# Mutations in a nanobody directed at Desulfobotulus glutaredoxin

The target was glutaredoxin from Desulfobotulus.

Target sequence: MKGTDQNKSDQNKSDTVTLYSLSTCSHCKSTKQLLNECSVAYSFTDVDMLDQEERALILKELRELNPRCSFPTIVINDRVIVGFRENEIREALGL

Starting nanobody, numbered sequentially along the chain: QVQLVESGGGLVQPGRSLRLSCAASGYSIVFFKTAWYRQAPGKQRELVASIFLRRLIDYADSVKGRFTISRDNGKNTVYLQMNSLKPEDTAVYYCNVSRSDYWGQGTQVTVSS

Folding the sequences together gives this model.
Amino acid sequence: MKGTDQNKSDQNKSDTVTLYSLSTCSHCKSTKQLLNECSVAYSFTDVDMLDQEERALILKELRELNPRCSFPTIVINDRVIVGFRENEIREALGL
Amino acid sequence: QVQLVESGGGLVQPGRSLRLSCAASGYSIVFFKTAWYRQAPGKQRELVASIFLRRLIDYADSVKGRFTISRDNGKNTVYLQMNSLKPEDTAVYYCNVSRSDYWGQGTQVTVSS
């Protein structure tokens, strides 16, 4: 499975990675690169590319996960990781 | 354009089951909280269940063990499986995204012998 793909395998109760990102953010690009290199399936949204209505809704949700509303914000299962913290990300993924 | 469409309501006898669907368009349900609310005549709308991400699921005490919220990301649809229905579950059921002003039209569930 590849990143970005919202696929039907969500019926699996296995780990899911969700990434809140900005298209212009170097740490977000590094996060995507790490996940791709490790062949980790993930979903992402580039919040800066959303229309105004959808962006407002997603920032509301992001504040519940990460009050600073900073990027990247990475959710692995129920664990929220703020920023490109490579060792922490690998640990959460069991790598 | 954000749009939510509920379906699956009906008239059923106590003890039976129904499955409600909330079909979303104009956004991806993966990144947002979706919640089912219900409103019985003369009562305020109350939260029934919510789902955020994969595992952030919450239920009202009155439905725990009987109702299950789930989603199918491929169909961009959120479900409410309602088992062991009781007359007290009679209400119009609405889905909502992120506690926003976006609601579906509602679907009537009537549980009556």

All structures and effects on binding described here came from computation, and none from experiment.

## Round 1: V30T and S98E

With V30T in CDR1 and S98E in CDR3, computed binding fell sharply. Binder V30 had only grazed target S43, whereas S98 had hydrogen-bonded to target E61 and, through a backbone bond, K60. The variant could not be placed reliably. A new carboxylate beside E61 may have been repelled, although V30T could also have contributed.

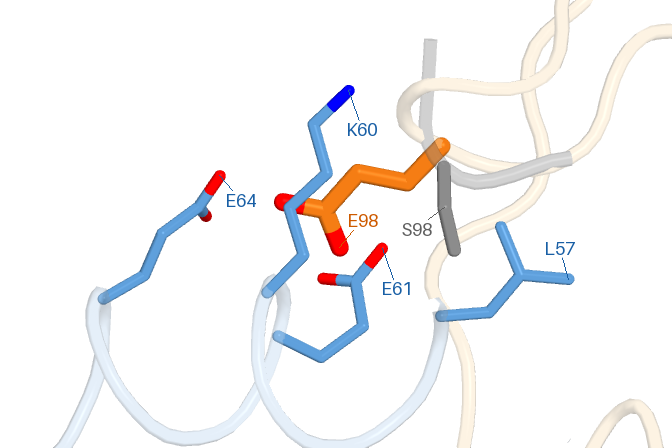
S98E, with the variant overlaid on the earlier pose near target K60, E61 and E64; close-ups show old side chains gray, new ones orange and target residues blue. The close-ups each come from a single predicted structure, whose polar contacts are dashed; the text goes by what most predictions agree on, which may be fewer bonds.

## Round 2: R54G

The predicted effect of R54G in CDR2 was positive, and the variant became the incumbent. The arginine had lain against target D10 and T16, hydrogen-bonding to the D10 backbone. Glycine made no lasting contact, while binder R55 moved from target D78 to a hydrogen bond with N77. Greater backbone freedom may have let the loop settle more favorably.

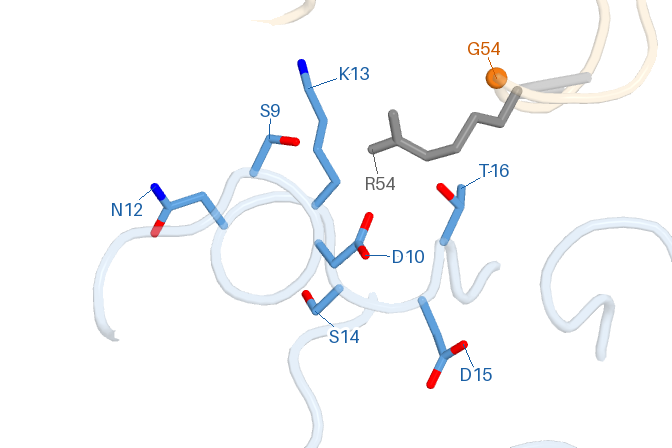
R54G beside target residues S9, D10 and N12 to T16.

## Round 3: Y27V and F32L

The CDR1 pair Y27V and F32L came out ahead in the prediction and was carried forward. Binder V27 rested against target E54, as tyrosine had. L32 kept the phenylalanine's contacts with target L57 and I58 and added E61. A flexible aliphatic side chain may have fitted this helical face better, but neither mutation was tested alone.

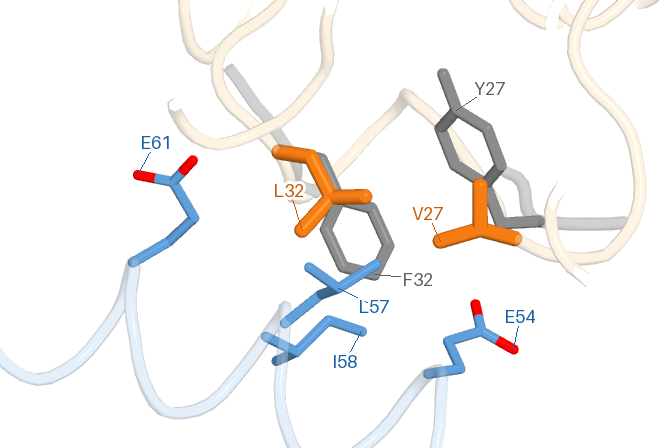
Y27V and F32L with target E54, L57, I58 and E61.

## Round 4: F31N and F52Y

F31N in CDR1 and F52Y in CDR2 were together predicted to be severely damaging. Binder F31 had bridged target strand residues T18, Y20 and S43 to T45 and the helical I58, while F52 had lain against target E61 and L65. No dependable pose emerged for the variant. A small polar asparagine could hardly have covered the same surface, though the added hydroxyl at 52 was also suspect.

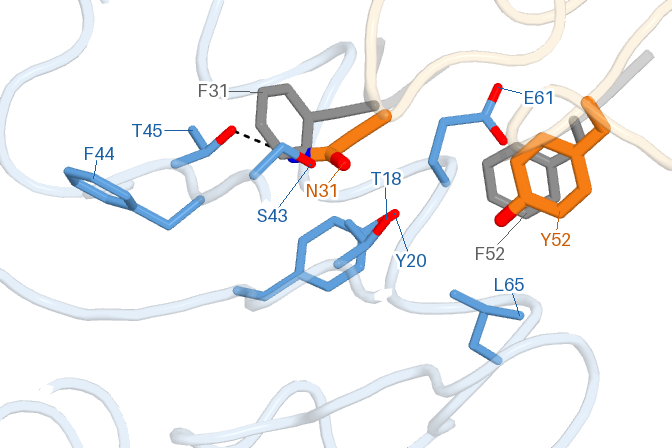
F31N and F52Y with target T18, Y20, S43 to T45, E61 and L65.

## Round 5: F31L and R99S

Combining F31L with R99S in CDR3 ranked far lower than the incumbent. Leucine preserved a backbone hydrogen bond to target Y20 but no longer reached S43 or F44. Serine gave up the arginine's salt bridge with target E64 and its backbone bond to K60, and binder V2 lost a bond to target E53. Reduced packing and lost charge pairing were both plausible causes.

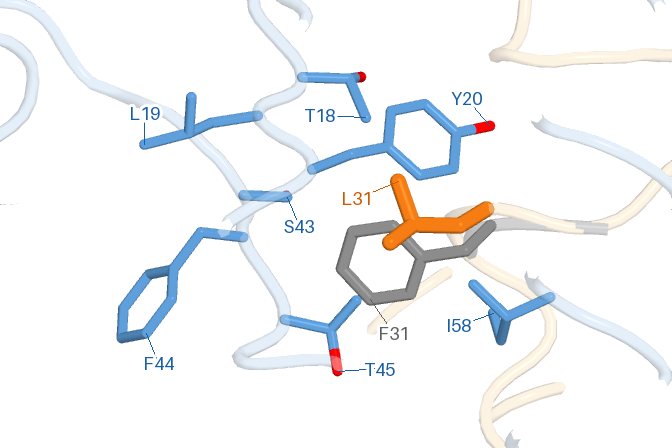
F31L among target T18 to Y20, S43 to T45 and I58.

## Round 6: L56K

L56K in CDR2 was predicted to be tolerated, with no clear gain, and the incumbent stayed. Leucine had rested against target D78, whereas lysine found no steady partner despite its complementary charge. This loop contact therefore seemed to contribute little.

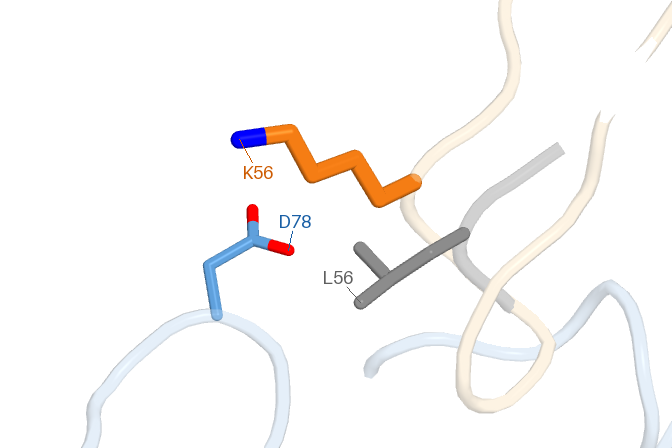
L56K beside target D78.

## Round 7: S28N and R55N

Computed binding went up with S28N in CDR1 and R55N in CDR2, and both were kept. Binder position 28 retained its backbone hydrogen bond to target E54. In the incumbent, R55 had bonded to target T16 and the S14 backbone and had leaned on N77, but asparagine merely brushed D78. These contacts did not explain the gain.

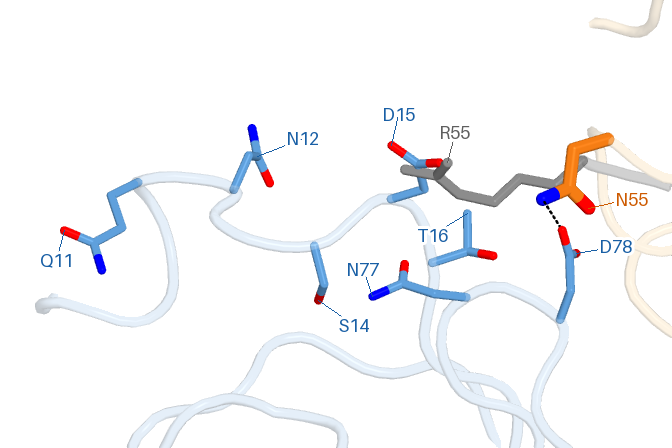
R55N near target S14 to T16, N77 and D78.

## Round 8: V30G and L53A

V30G in CDR1 with L53A in CDR2 left predicted binding essentially unchanged, and neither was adopted. Binder position 30 remained marginal. A53 kept the leucine's contacts with target T18 and V75 and added Y20, while binder G54 and N55 gained backbone hydrogen bonds to target T18 and N77, respectively. A closer approach of CDR2 may have offset losses between binder V2 and target E53, and between binder L32 and target E61.

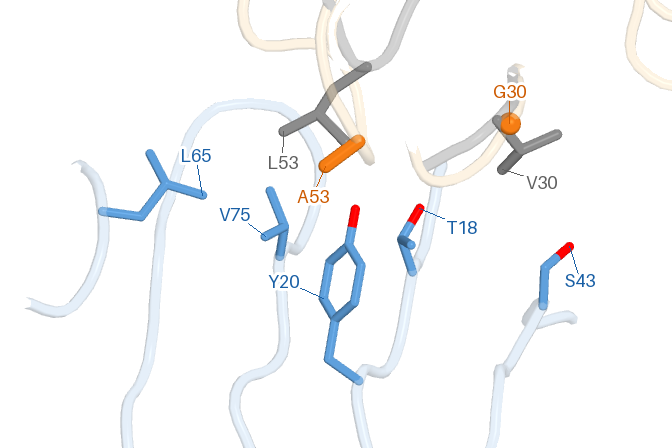
V30G and L53A with target T18, Y20, S43, L65 and V75.

## Round 9: F31L and L56I

The predicted effect of F31L with L56I was strongly negative. Binder L31 kept its backbone bond to target Y20 but lost S43, F44 and I58. Position 56 barely met the target's D78 loop with either side chain. Since L56K had been neutral and F31L had now featured in two steep declines, loss of the aromatic ring was the likelier cause.

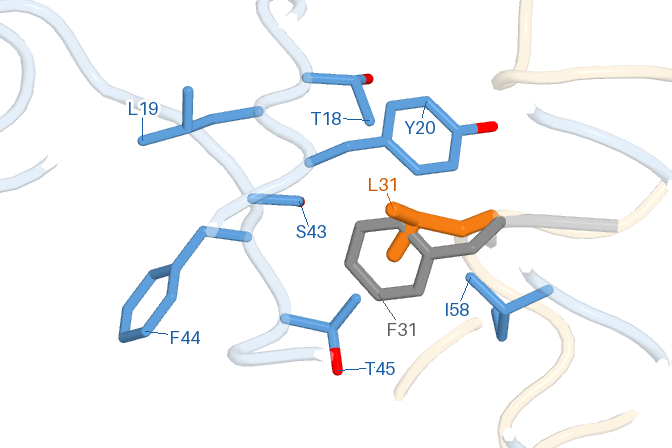
F31L with target T18 to Y20, S43 to T45 and I58.

## Round 10: G26K and L32G

G26K and L32G, both in CDR1, came out far behind in the prediction. Binder position 26 only skimmed target E54 before and after. Glycine at 32 relinquished the leucine's packing against target L57, I58 and E61, and neighboring binder K33 lost its backbone bond to E61. Removing the side chain probably left a hydrophobic patch on the helix poorly covered.

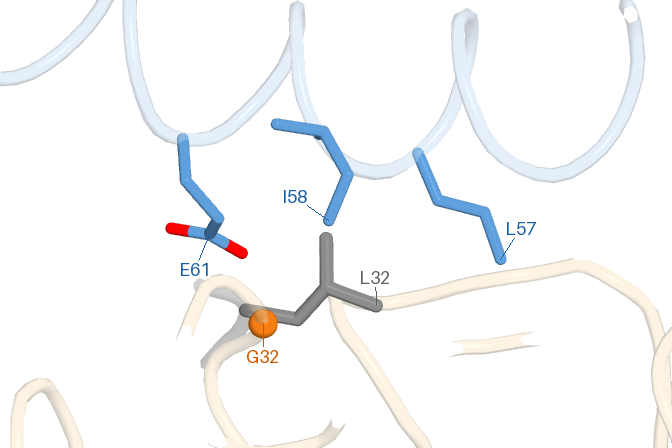
L32G opposite target L57, I58 and E61.

## Round 11: V27F and K33R

The CDR1 mutations V27F and K33R were predicted to be advantageous and gave a new incumbent. Binder F27 still lay against target E54. R33 kept the backbone bond to target E61 but lacked the lysine's salt bridge with E64. Binder V2 and V97 gained packing against target L57, which may have outweighed losses that included the backbone bonds from binder S98 and R99 to target K60. Neither mutation could be credited separately.

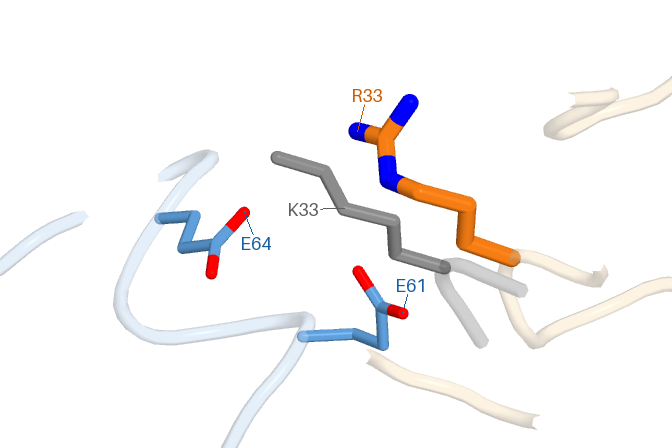
K33R beside target E61 and E64.

## Round 12: N28S and F52Y

Computed binding dropped steeply with N28S and F52Y. Binder S28 retained the backbone bond to target E54, and Y52 met target E61 and L65 just as phenylalanine had, so the contacts offered no explanation. Both variants containing F52Y had fared very poorly, suggesting that a hydroxyl was hard to accommodate there, although N28S also undid part of an earlier favorable pair.

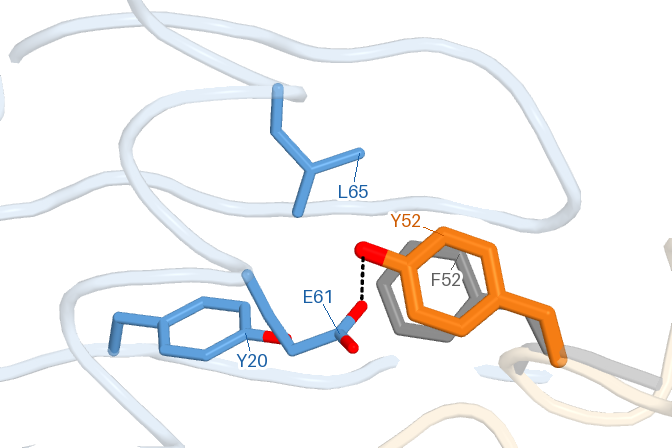
F52Y with target Y20, E61 and L65.

## Round 13: L32F and L56R

The variant carrying L32F and L56R ranked lower than the incumbent. Binder F32 added target E54 to the leucine's contacts, while R56 traded packing against target D78 for glancing contacts around it. Binder V97 lost target L57, and binder N55 lost packing with target N77, though other contacts appeared. The result agreed with round 3 in suggesting a preference for leucine at 32, without isolating it.

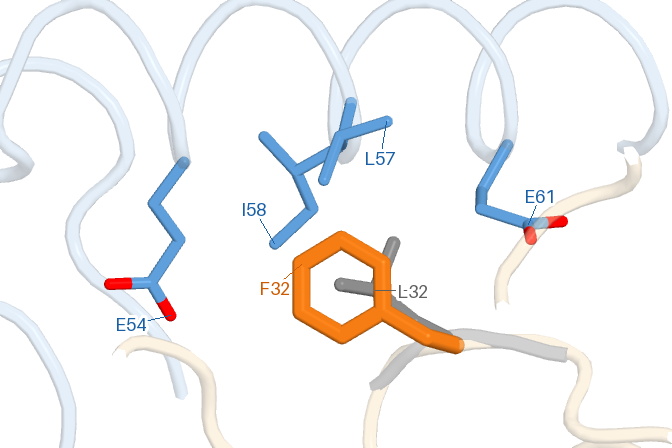
L32F with target E54, L57, I58 and E61.

## Round 14: L32R and L53M

L32R with L53M was predicted to be highly damaging. Binder L32 had covered target L57, I58 and E61, and binder L53 had rested on target T18 and V75. The variant yielded no trustworthy pose. Placing a charged group against two aliphatic side chains seemed the larger disturbance, though the longer methionine might also have crowded the strands.

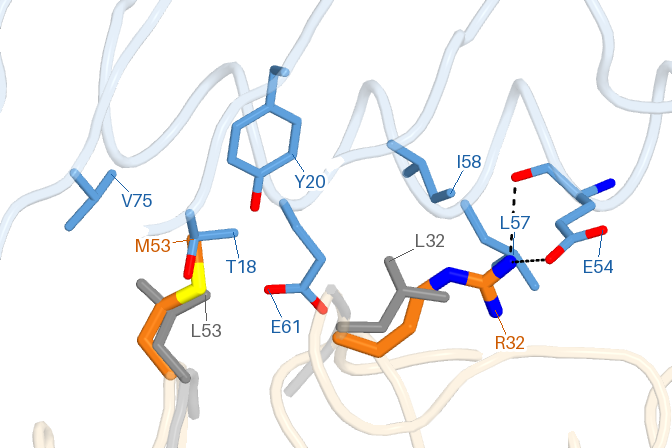
L32R and L53M with target T18, Y20, E54, L57, I58, E61 and V75.

## Round 15: F27R and V97L

F27R, together with V97L in CDR3, had a large negative predicted effect. Binder R27 kept packing against target E54 and formed salt bridges with E53 and E54, while binder R33 paired with target E61 and E64. However, L97 lost the valine's contact with target L57, and binder V2 detached from target E53 and L57. The new charge pairs apparently could not compensate for the lost packing.

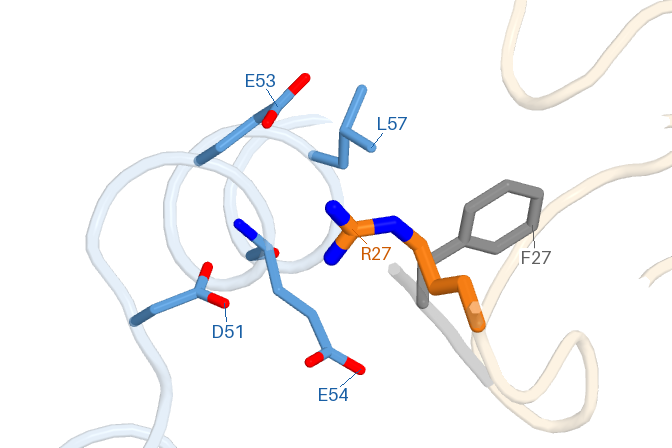
F27R near target D51, E53, E54 and L57.

## Round 16: L56Y and S98K

L56Y and S98K came out behind in the prediction. Binder Y56 added packing with target L65 and a hydrogen bond to the D78 backbone. K98 lost the serine's hydrogen bond and packing with target E61, and binder V2 again left target E53 and L57. Considered alongside round 1, this suggested that position 98 suited a small polar residue better than a long one of either charge.

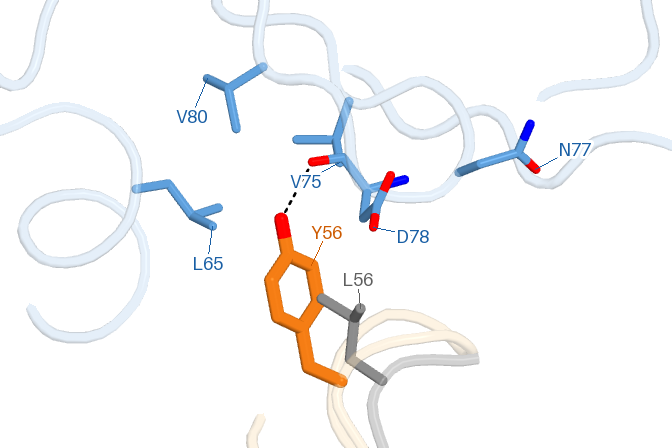
L56Y with target L65, V75, N77, D78 and V80.

## Round 17: G26L and N28G

Computed binding went down with G26L and N28G in CDR1. Binder position 26 remained barely in touch with target E54, while G28 lost the backbone bond to that residue. Binder F27 took up such a bond, but binder L32 and L53 lost target I58 and T18, respectively. Moving the glycine may have reshaped CDR1 and loosened neighboring contacts.

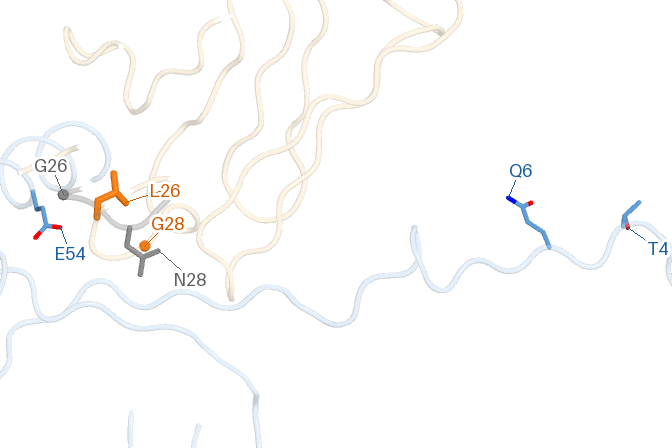
G26L and N28G near target T4, Q6 and E54.

## The final design

The round 11 incumbent was the best overall. It carried Y27F, S28N, F32L, K33R, R54G and R55N, ranked far higher than the starting nanobody, and had a confidently modelled interface.

Final sequence: QVQLVESGGGLVQPGRSLRLSCAASGFNIVFLRTAWYRQAPGKQRELVASIFLGNLIDYADSVKGRFTISRDNGKNTVYLQMNSLKPEDTAVYYCNVSRSDYWGQGTQVTVSS

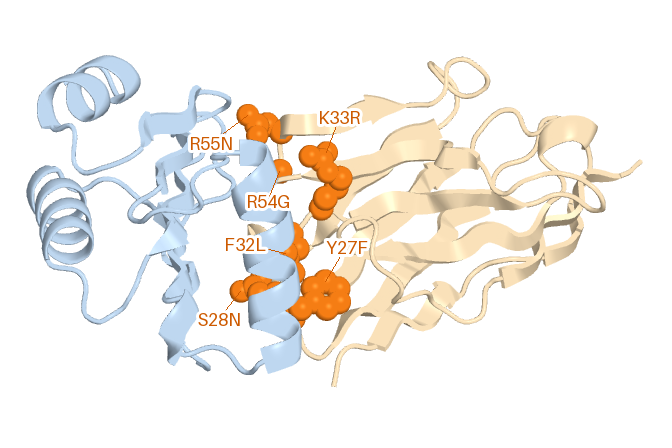
The whole final complex, with the target pale blue, the binder pale orange and side chains differing from the start as orange spheres.

## What the predictions favored against this target

The predictions favored hydrophobic coverage of the target's E53 to L65 helix and the adjacent strands, although paired mutations left most individual preferences inferred. The binder did best with phenylalanine at 31 spanning target T18, Y20, S43 to T45 and I58, leucine at 32 over target L57 and I58, and phenylalanine at 52 against target E61 and L65. Binder F27 rested on target E54, while binder V2 and V97 enclosed target L57.

Polar contacts supported this core. Binder N28 and R33 made backbone bonds to target E54 and E61, respectively. The small binder S98 also bonded to E61, and binder R99 paired with target E64. In CDR2, the predictions preferred glycine at 54, accommodated asparagine at 55, and tolerated alanine at 53 and lysine at 56.

The changes to avoid, on these predictions, were removing the ring at 31, adding a hydroxyl at 52, placing glycine or arginine at 32, and putting long charged residues at 98. Although the target helix was rich in glutamate, extra salt bridges did not rescue a design that had lost packing around target L57.